Student: The target is 3-hydroxyacyl-CoA dehydrogenase from Pseudomonadota, possibly just one domain of it.

Target sequence: MAIFRCRTDGSELTALLRTGRWPEDMGDVLRHCVGIALDVPNGYLYWTQKGPPDGGLGRIFRMRLDMPPGATAETRTDVALLLDKLPEPIDLEIDHARQQLYWTDRGDPAVGGNSLNRADITPAGLTQQQVLATGLKEGIGLTLDLQQRRAFVSDLSGAIRAVPMDGGTFTTVHQCSGLTTGLIFLPGSG

Starting binder: MDKDEMIFIAPDNLEDDDKEYFVPVSFIDKNDNVKKAYFYYKKGKLKPKDYEKLKLIKDKYLK

Modelled complex:
């Protein structure tokens, strides 16, 4: 897996990051990017590499949104490791106003998986990491309602759960008839 | 970052691959209503079935 950009019509496809060589590294699950979030005002891109199941090798990274002068997707050196040894981090979202990173983890619940997590974003990395909810049964998709301050988490059972963004008891707000992985909040009446 | 750009994760060989990519997405609103849509991609073309929902996905990836 790699990170790309394109126009919304699919034109001008360009790689931003490759974590290995194709095809030589395609089987190396430690190199696979999974989730992504953008902090456009500050010019950063955040992503997860979940690692193997049961490995406890999940990681969260960030890099500049723009390609550094003279760099390529293969050679750029502005990749920062923010967290490591996570159970299995999947999706991310950013509360831009509060500069907080949220992420789902579907890993082993005994070591912090099946959880919604938050940390404060600083220039030096992430601080004040905390678990906001557990028992999310392999939570995958994540989106934020910043007005009502609810995080929506989808899972492999087809449930969509609302979690208070400052922590607390979650509720199931919808049950889909199949797997639900990608999730986006529609603000306003939309 | 331009408002008509998107950033996403895909297989390393995407530029050389003739495959079609279908990305299912569920949308939820403030009243807990859920609707589904798909991104479609093939050979540098993006043809969404629901352009308004695509605009909201674009905003997520282009913020």
């Amino acid at each position: 897996m790699a990170i790309f950009r394109c126009r919304t019509d699919g034109s001008e496809l360009t790689a931003l990051l490759r974590t290995g060589r194709w095809p030589e590294d395609m089987g190396d699950v430690l190199r696979h990017c999974v989730g992504i979030a953008l902090d456009v005002p500050n010019g950063y891109l955040y992503w997860t590499q979940k690692g193997p199941p049961d490995g406890g090798l999940g990681r969260i990274f960030r890099m500049r949104l723009d390609m550094p002068p003279g760099a390529t997707a293969e050679t750029r050196t502005d990749v920062a490791l923010l967290l490591d040894k996570l159970p299995e981090p999947i999706d991310l979202e950013i509360d831009h106003a509060r500069q907080q990173l949220y992420w789902t983890d579907r890993g082993d619940p005994a070591v912090g998986g099946n959880s919604l997590n938050r940390a404060d974003i600083t220039p030096a990395g992430l601080t004040q990491q905390q678990v906001l909810a557990t028992g999310l049964k392999e939570g995958i998709g994540l989106t934020l309602d910043l007005q009502q301050r609810r995080a929506f988490v989808s899972d492999l059972s087809g449930a969509i759960r609302a979690v208070p963004m400052d922590g607390g008891t979650f509720t199931t707000v919808h049950q889909c008839s199949g797997l639900t992985t990608g999730l986006i909040f529609l603000p306003g009446s939309g | 970052m331009d408002k008509d750009e998107m950033i996403f994760i895909a297989p390393d060989n995407l530029e050389d691959d003739d495959k079609e990519y279908f990305v299912p997405v569920s949308f939820i609103d403030k009243n807990d209503n859920v609707k589904k849509a798909y991104f479609y991609y093939k050979k540098g073309k993006l043809k969404p079935k629901d352009y308004e929902k695509l605009k909201l996905i674009k905003d997520k990836y282009l913020k």

Tutor: All structures and binding outcomes here are computational predictions, and none comes from an assay.

Student: Is the P24K variant predicted to be the better binder?

Tutor: No, it is predicted to be far worse. The binder's Pro24 only grazes the target's Gly182, yet with lysine there, no reliable pose emerges. So light a contact does not explain the loss.

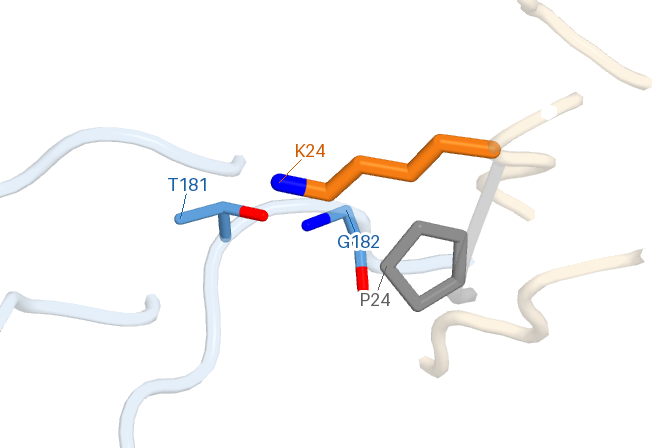
P24K near target Thr181 and Gly182, with the old side chain gray, the new one orange and target residues blue. Only one of the repeated predictions is pictured each time, with dashes for its possible hydrogen bonds; the description keeps to bonds found in a majority of the models.

Student: True or false: D2P, I9E and S26K together would cost the binder some binding.

Tutor: True, the predicted loss is large, and the pose becomes uncertain. Originally, binder Asp2 forms a salt bridge with target Arg7, Ser26 makes backbone hydrogen bonds to target Gly182 and Ile184, and Ile9 nestles against target Met1 and Cys33 through Ile36. Burying glutamate in that largely nonpolar patch could be costly, but the trial cannot single it out.

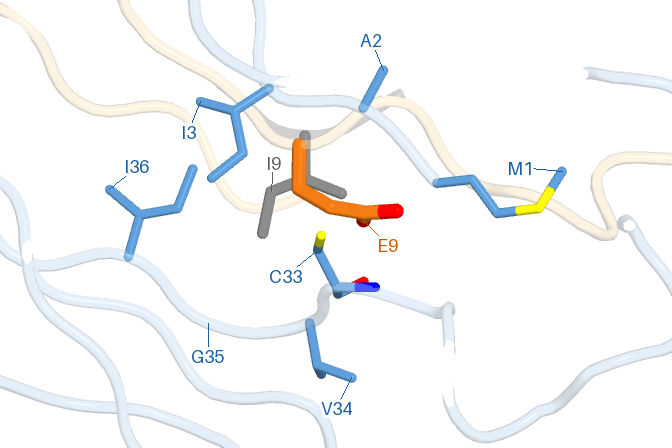
I9E beside target Met1 through Ile3 and Cys33 through Ile36.

Student: How does L46N fare against the working design?

Tutor: About equally, by prediction, so it is not kept. Binder Leu46 lies against the target's Thr8 and Asp9, bonding to the Asp9 backbone. Asparagine gives up that bond and rests on Asp9 and Gly10. This polar loop apparently does not require leucine.

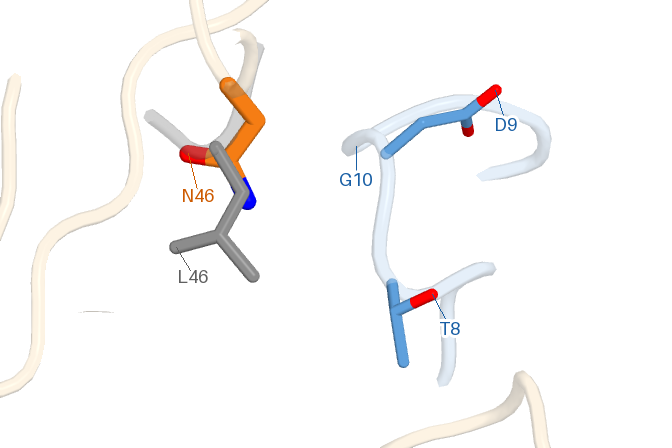
L46N beside target Thr8, Asp9 and Gly10.

Student: Do D4S and F27N improve complementarity at the interface?

Tutor: No, predicted binding worsens, with no dependable pose. Serine cannot replace binder Asp4's salt bridge to target Arg7, and asparagine is a poor stand-in for Phe27 against the target's greasy Ile184 and Leu186. Either could be responsible.

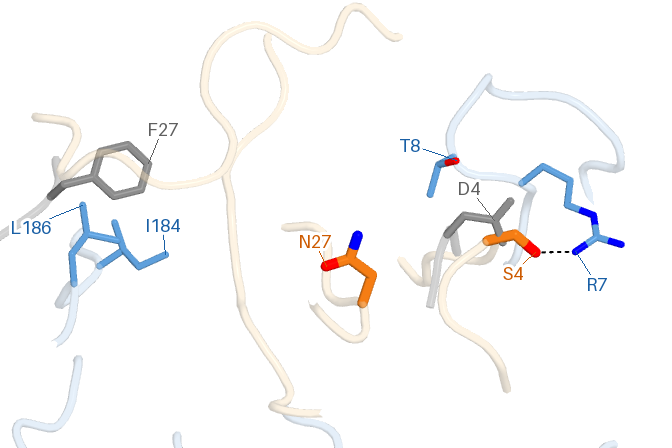
D4S and F27N with target Arg7, Thr8, Ile184 and Leu186.

Student: M6R, E15D and K60F: good idea or bad idea?

Tutor: Good idea, as predicted affinity rises, and this becomes the working design. Binder Arg6 keeps the backbone pairing with target Cys6 and also reaches Thr8. Asp15 preserves the salt bridge to target Arg18 but leaves Leu13. Phe60 has no stable contact, whereas Lys60 touched target Ile184 and paired with Glu93. Which substitution helps is unresolved.

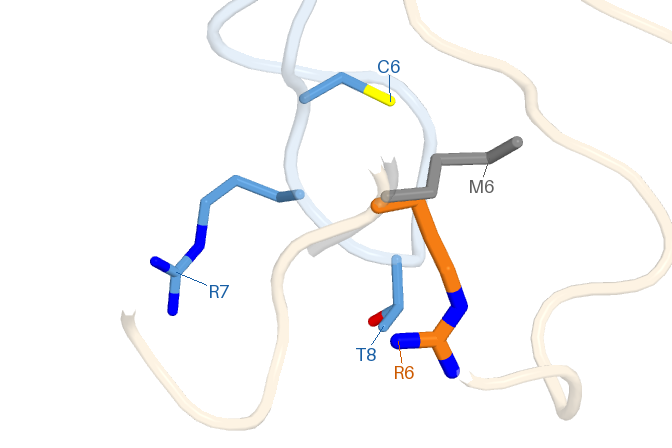
M6R alongside target Cys6, Arg7 and Thr8.

Student: If we make L14K, V34R and L46V, do we lose affinity?

Tutor: Yes, predicted affinity falls, and the set is dropped. Binder Leu14 covered target Phe4 and Leu13, while Val34 met Ile160 and His174. In a shifted pose, their charged replacements merely brush target Trp22 and Leu38. Val46 touches target Gly10 and Leu13 but loses the Asp9 backbone bond. Lost nonpolar packing is a plausible cause.

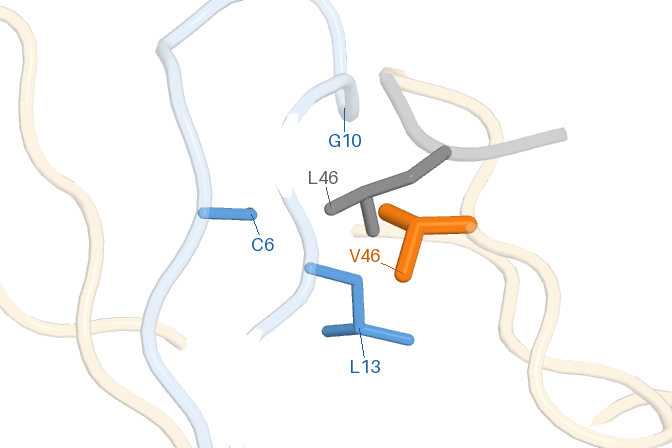
L46V near target Cys6, Gly10 and Leu13.

Student: Is the variant with P24K and Y51H predicted to be the better binder?

Tutor: Yes, predicted far better, and both are carried forward. The binder settles differently, and its Lys24 forms a salt bridge with target Asp91. Binder Arg6 gains a hydrogen bond to target Thr8, while Asp15 loses its bridge to Arg18. Position 51 has no lasting contact before or after. P24K alone did badly in the starting design, so its effect seems to depend on His51, the three substitutions already kept, or both.

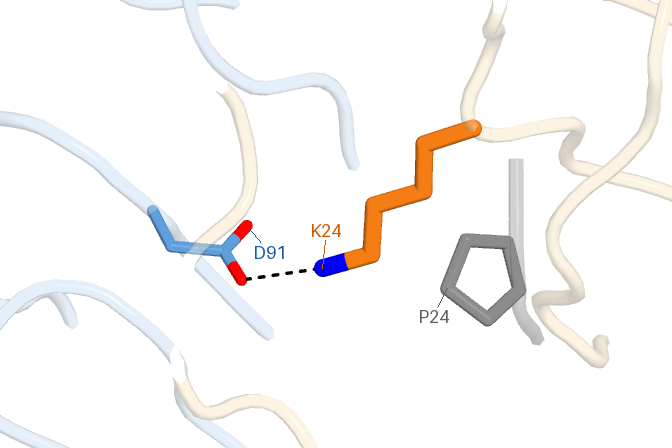
P24K with target Asp91.

Student: True or false: L14E would cost the binder some binding.

Tutor: True, much of the predicted binding goes, along with any trustworthy pose. Binder Leu14 sits on the target's Phe4 and Leu13. This lone substitution suggests the patch needs nonpolar cover, since glutamate would shed water without gaining a partner on those side chains.

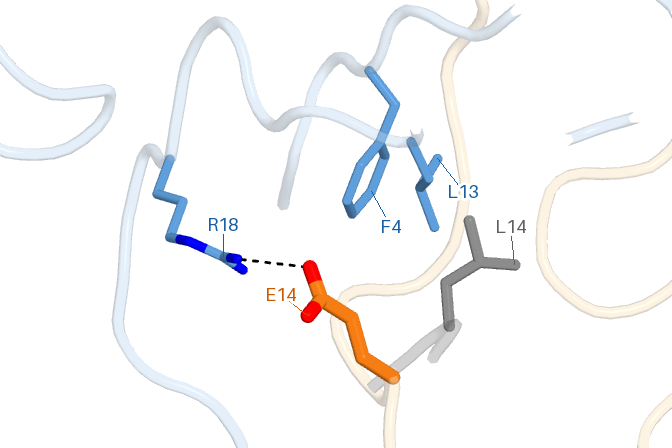
L14E near target Phe4, Leu13 and Arg18.

Student: How does the variant with Y41W and Y61D fare?

Tutor: It is predicted to fare about equally, so the working design stands. The pose moves, and binder Trp41 keeps tyrosine's contact with target Leu13 while adding Gly10. Asp61 loses tyrosine's hold on target Leu183. The effects may be small or may cancel.

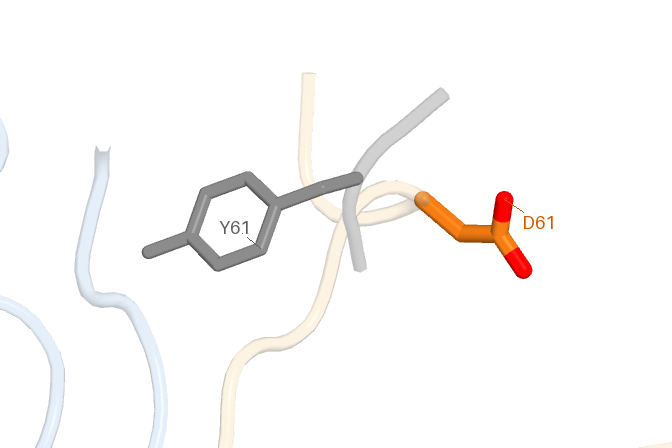
Y61D, with no target residue close enough to be drawn.

Student: Do D12H, S26F and G44E improve complementarity?

Tutor: No, modelled binding worsens greatly, and no convincing pose remains. Binder Asp12 bonded to the backbone of target Met1 and paired with Arg18, Ser26 touched target Leu38, and Gly44 bonded to the backbone of target Ser11. Losing the acid, crowding Leu38 or stiffening the glycine loop could each contribute.

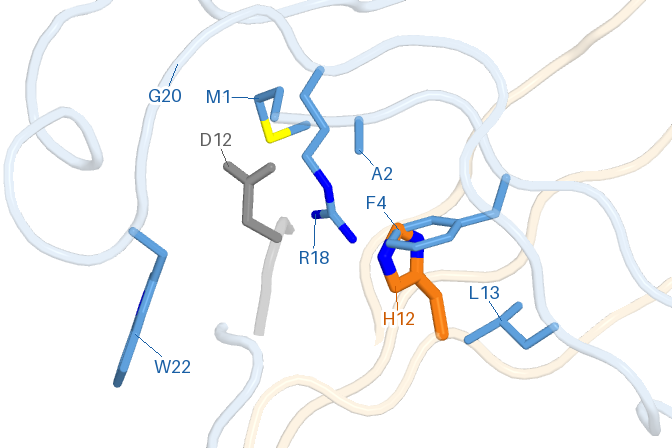
D12H among target Met1, Ala2, Phe4, Leu13, Arg18, Gly20 and Trp22.

Student: L14F and L46Y: good idea or bad idea?

Tutor: Bad idea, since predicted binding drops. Binder Phe14 still covers target Phe4 and Leu13, while Tyr46 spreads over target Thr8 through Gly10 without the Asp9 backbone bond. The pose shifts, and binder Tyr41 and Tyr61 lose their packing. The larger rings may fit less well, though neither is tested alone.

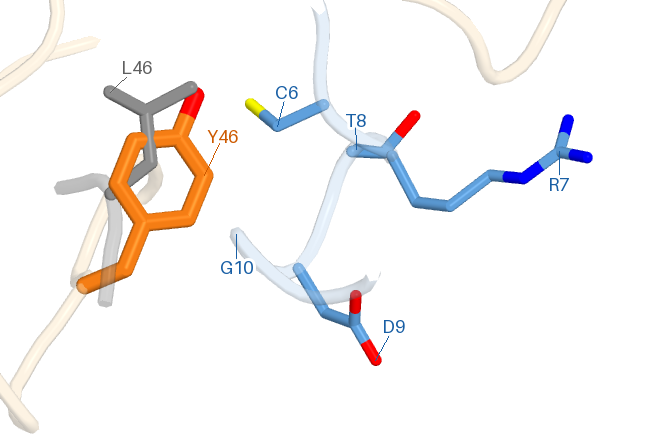
L46Y beside target Cys6 through Gly10.

Student: If we make A10K and G44T, do we lose affinity?

Tutor: Yes, predicted affinity falls sharply, and the binder cannot be placed reliably. Its Ala10 pairs with the backbone of target Ala2 and tucks against Phe4, where lysine may be too long. Threonine could strain the Gly44 loop that bonds to target Ser11. The two effects cannot be separated.

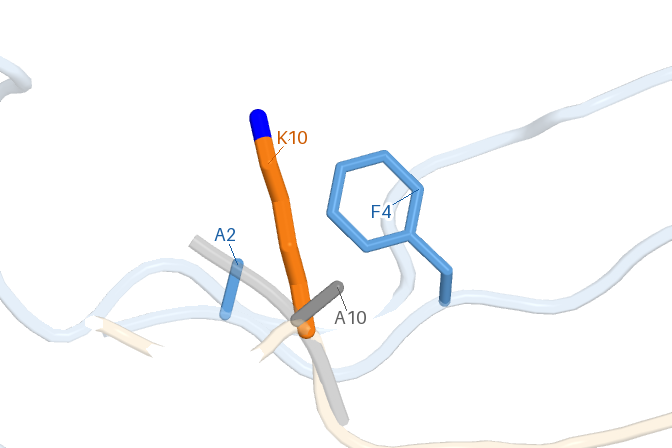
A10K beside target Ala2 and Phe4.

Student: Is the K63I variant predicted to be the better binder?

Tutor: Yes, predicted better, and it joins the working design. The binder's terminal Lys63 had no persistent contact, but Ile63 rests on target Gly182 and hydrogen-bonds to its backbone. Isoleucine favors extended conformations, which may help the tail lie along the target. Binder Asp4 also bonds more extensively to target Thr8.

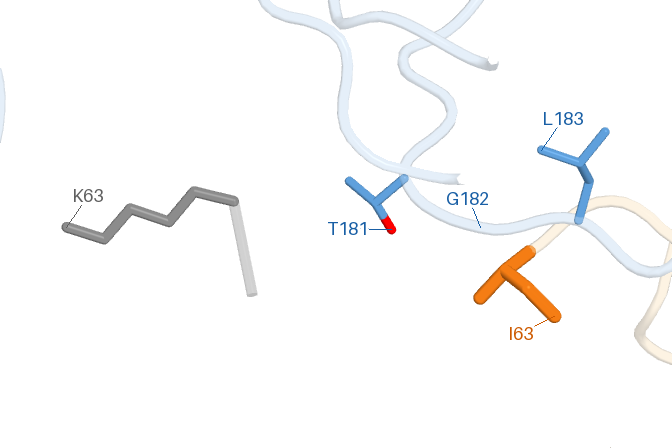
K63I near target Thr181, Gly182 and Leu183.

Student: True or false: L46G, D59N and L62H would cost the binder some binding.

Tutor: True, binding is predicted to weaken. Binder Gly46 loses the backbone bond to target Asp9 and hardly meets that loop. Asn59 stays on target Phe185 but trades a hydrogen bond with Ser189 for another to the Leu186 backbone. Position 62 leaves the nonpolar target Ile160 for Cys176 and Thr180. The new polar contacts apparently do not make up for the losses.

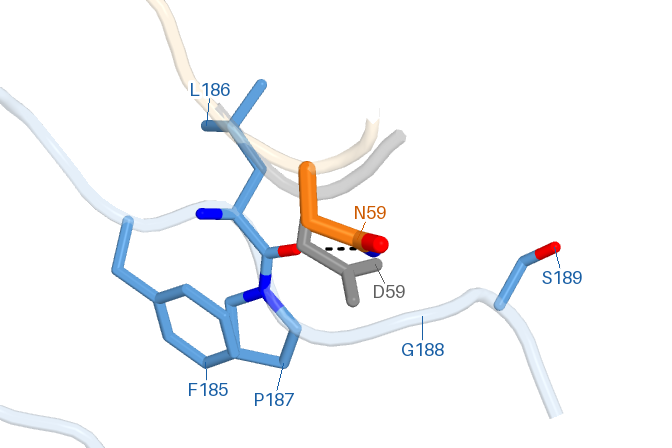
D59N alongside target Phe185 through Ser189.

Student: How does the variant with R6H and Y41W fare?

Tutor: It is predicted to fare worse. Binder His6 keeps the backbone pairing with target Cys6 but loses arginine's packing there and its hydrogen bond to Thr8. Trp41 again touches target Gly10 and Leu13, and binder Gly44 loses its bond to target Ser11. Y41W appeared earlier in a neutral pair, which casts suspicion on R6H without proving it.

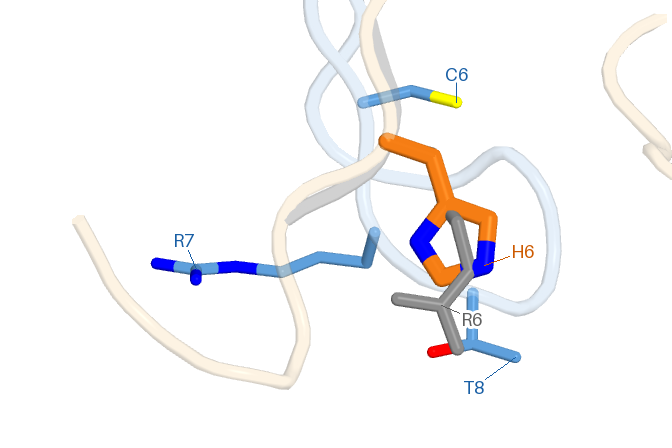
R6H alongside target Cys6, Arg7 and Thr8.

Student: Do F8M, D15Y and D59M improve complementarity?

Tutor: No, predicted binding is far worse. Binder Met8 stays on target Phe4 but loses phenylalanine's contact with Leu13. Met59 gives up all of aspartate's contacts with target Phe185, Leu186 and Ser189. Tyr15 adds contact with target Phe4 and a hydrogen bond to Arg18, seemingly too little to compensate.

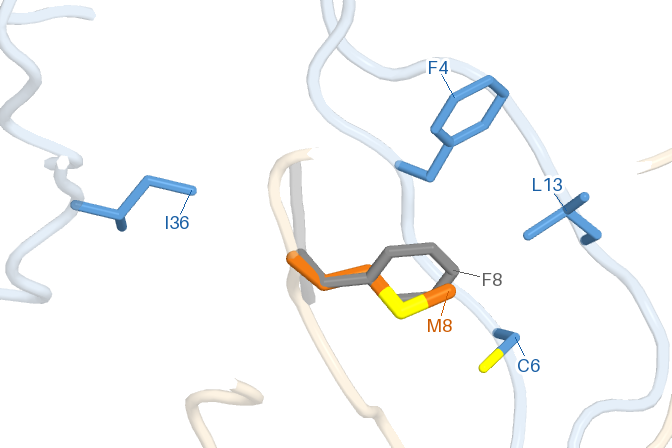
F8M among target Phe4, Cys6, Leu13 and Ile36.

Student: Which design is best overall?

Tutor: The one carrying M6R, E15D, P24K, Y51H, K60F and K63I. It is predicted to bind far better than the start, and its interface is modelled with confidence.

Final binder: MDKDERIFIAPDNLDDDDKEYFVKVSFIDKNDNVKKAYFYYKKGKLKPKDHEKLKLIKDFYLI

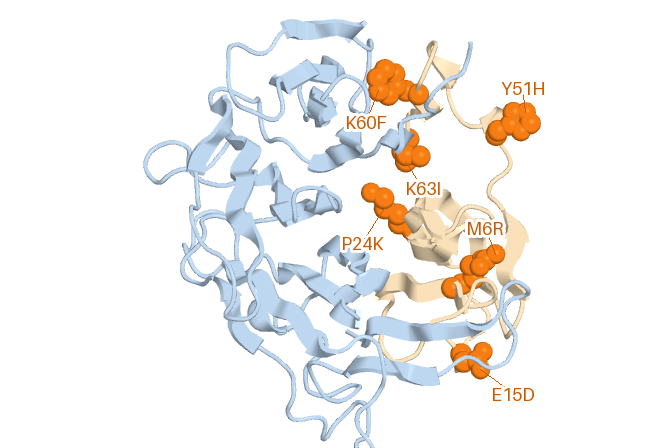
The final complex, with the target pale blue, the binder pale orange and side chains that differ from the start as orange spheres.

Student: What does this target want from a binder?

Tutor: The predictions favor a binder strand, residues 6 to 10, paired with the backbone of target Cys6, Phe4 and Ala2. Binder Ile7 and Ile9 supply nonpolar packing, while Phe8, a small Ala10 and Leu14 cover target Phe4. At the other end, binder Asp59, Tyr61 and Ile63 bond to the backbone of target Leu186, Ile184 and Gly182, with Phe60 and Leu62 now lying on nonpolar surface.

Charges are favored where they find partners: binder Asp2 and Asp4 with target Arg7, Glu5 with Arg5, Asp12 with Arg18, and Lys24 and Lys36 with Asp91. The benefit of lysine at 24 appears to depend on the surrounding design.

The clearest thing to avoid is an acid at binder position 14. Charges at 9 or 10, replacing Gly44 and a nonpolar residue at 59 also look risky, although those were only tried alongside other substitutions.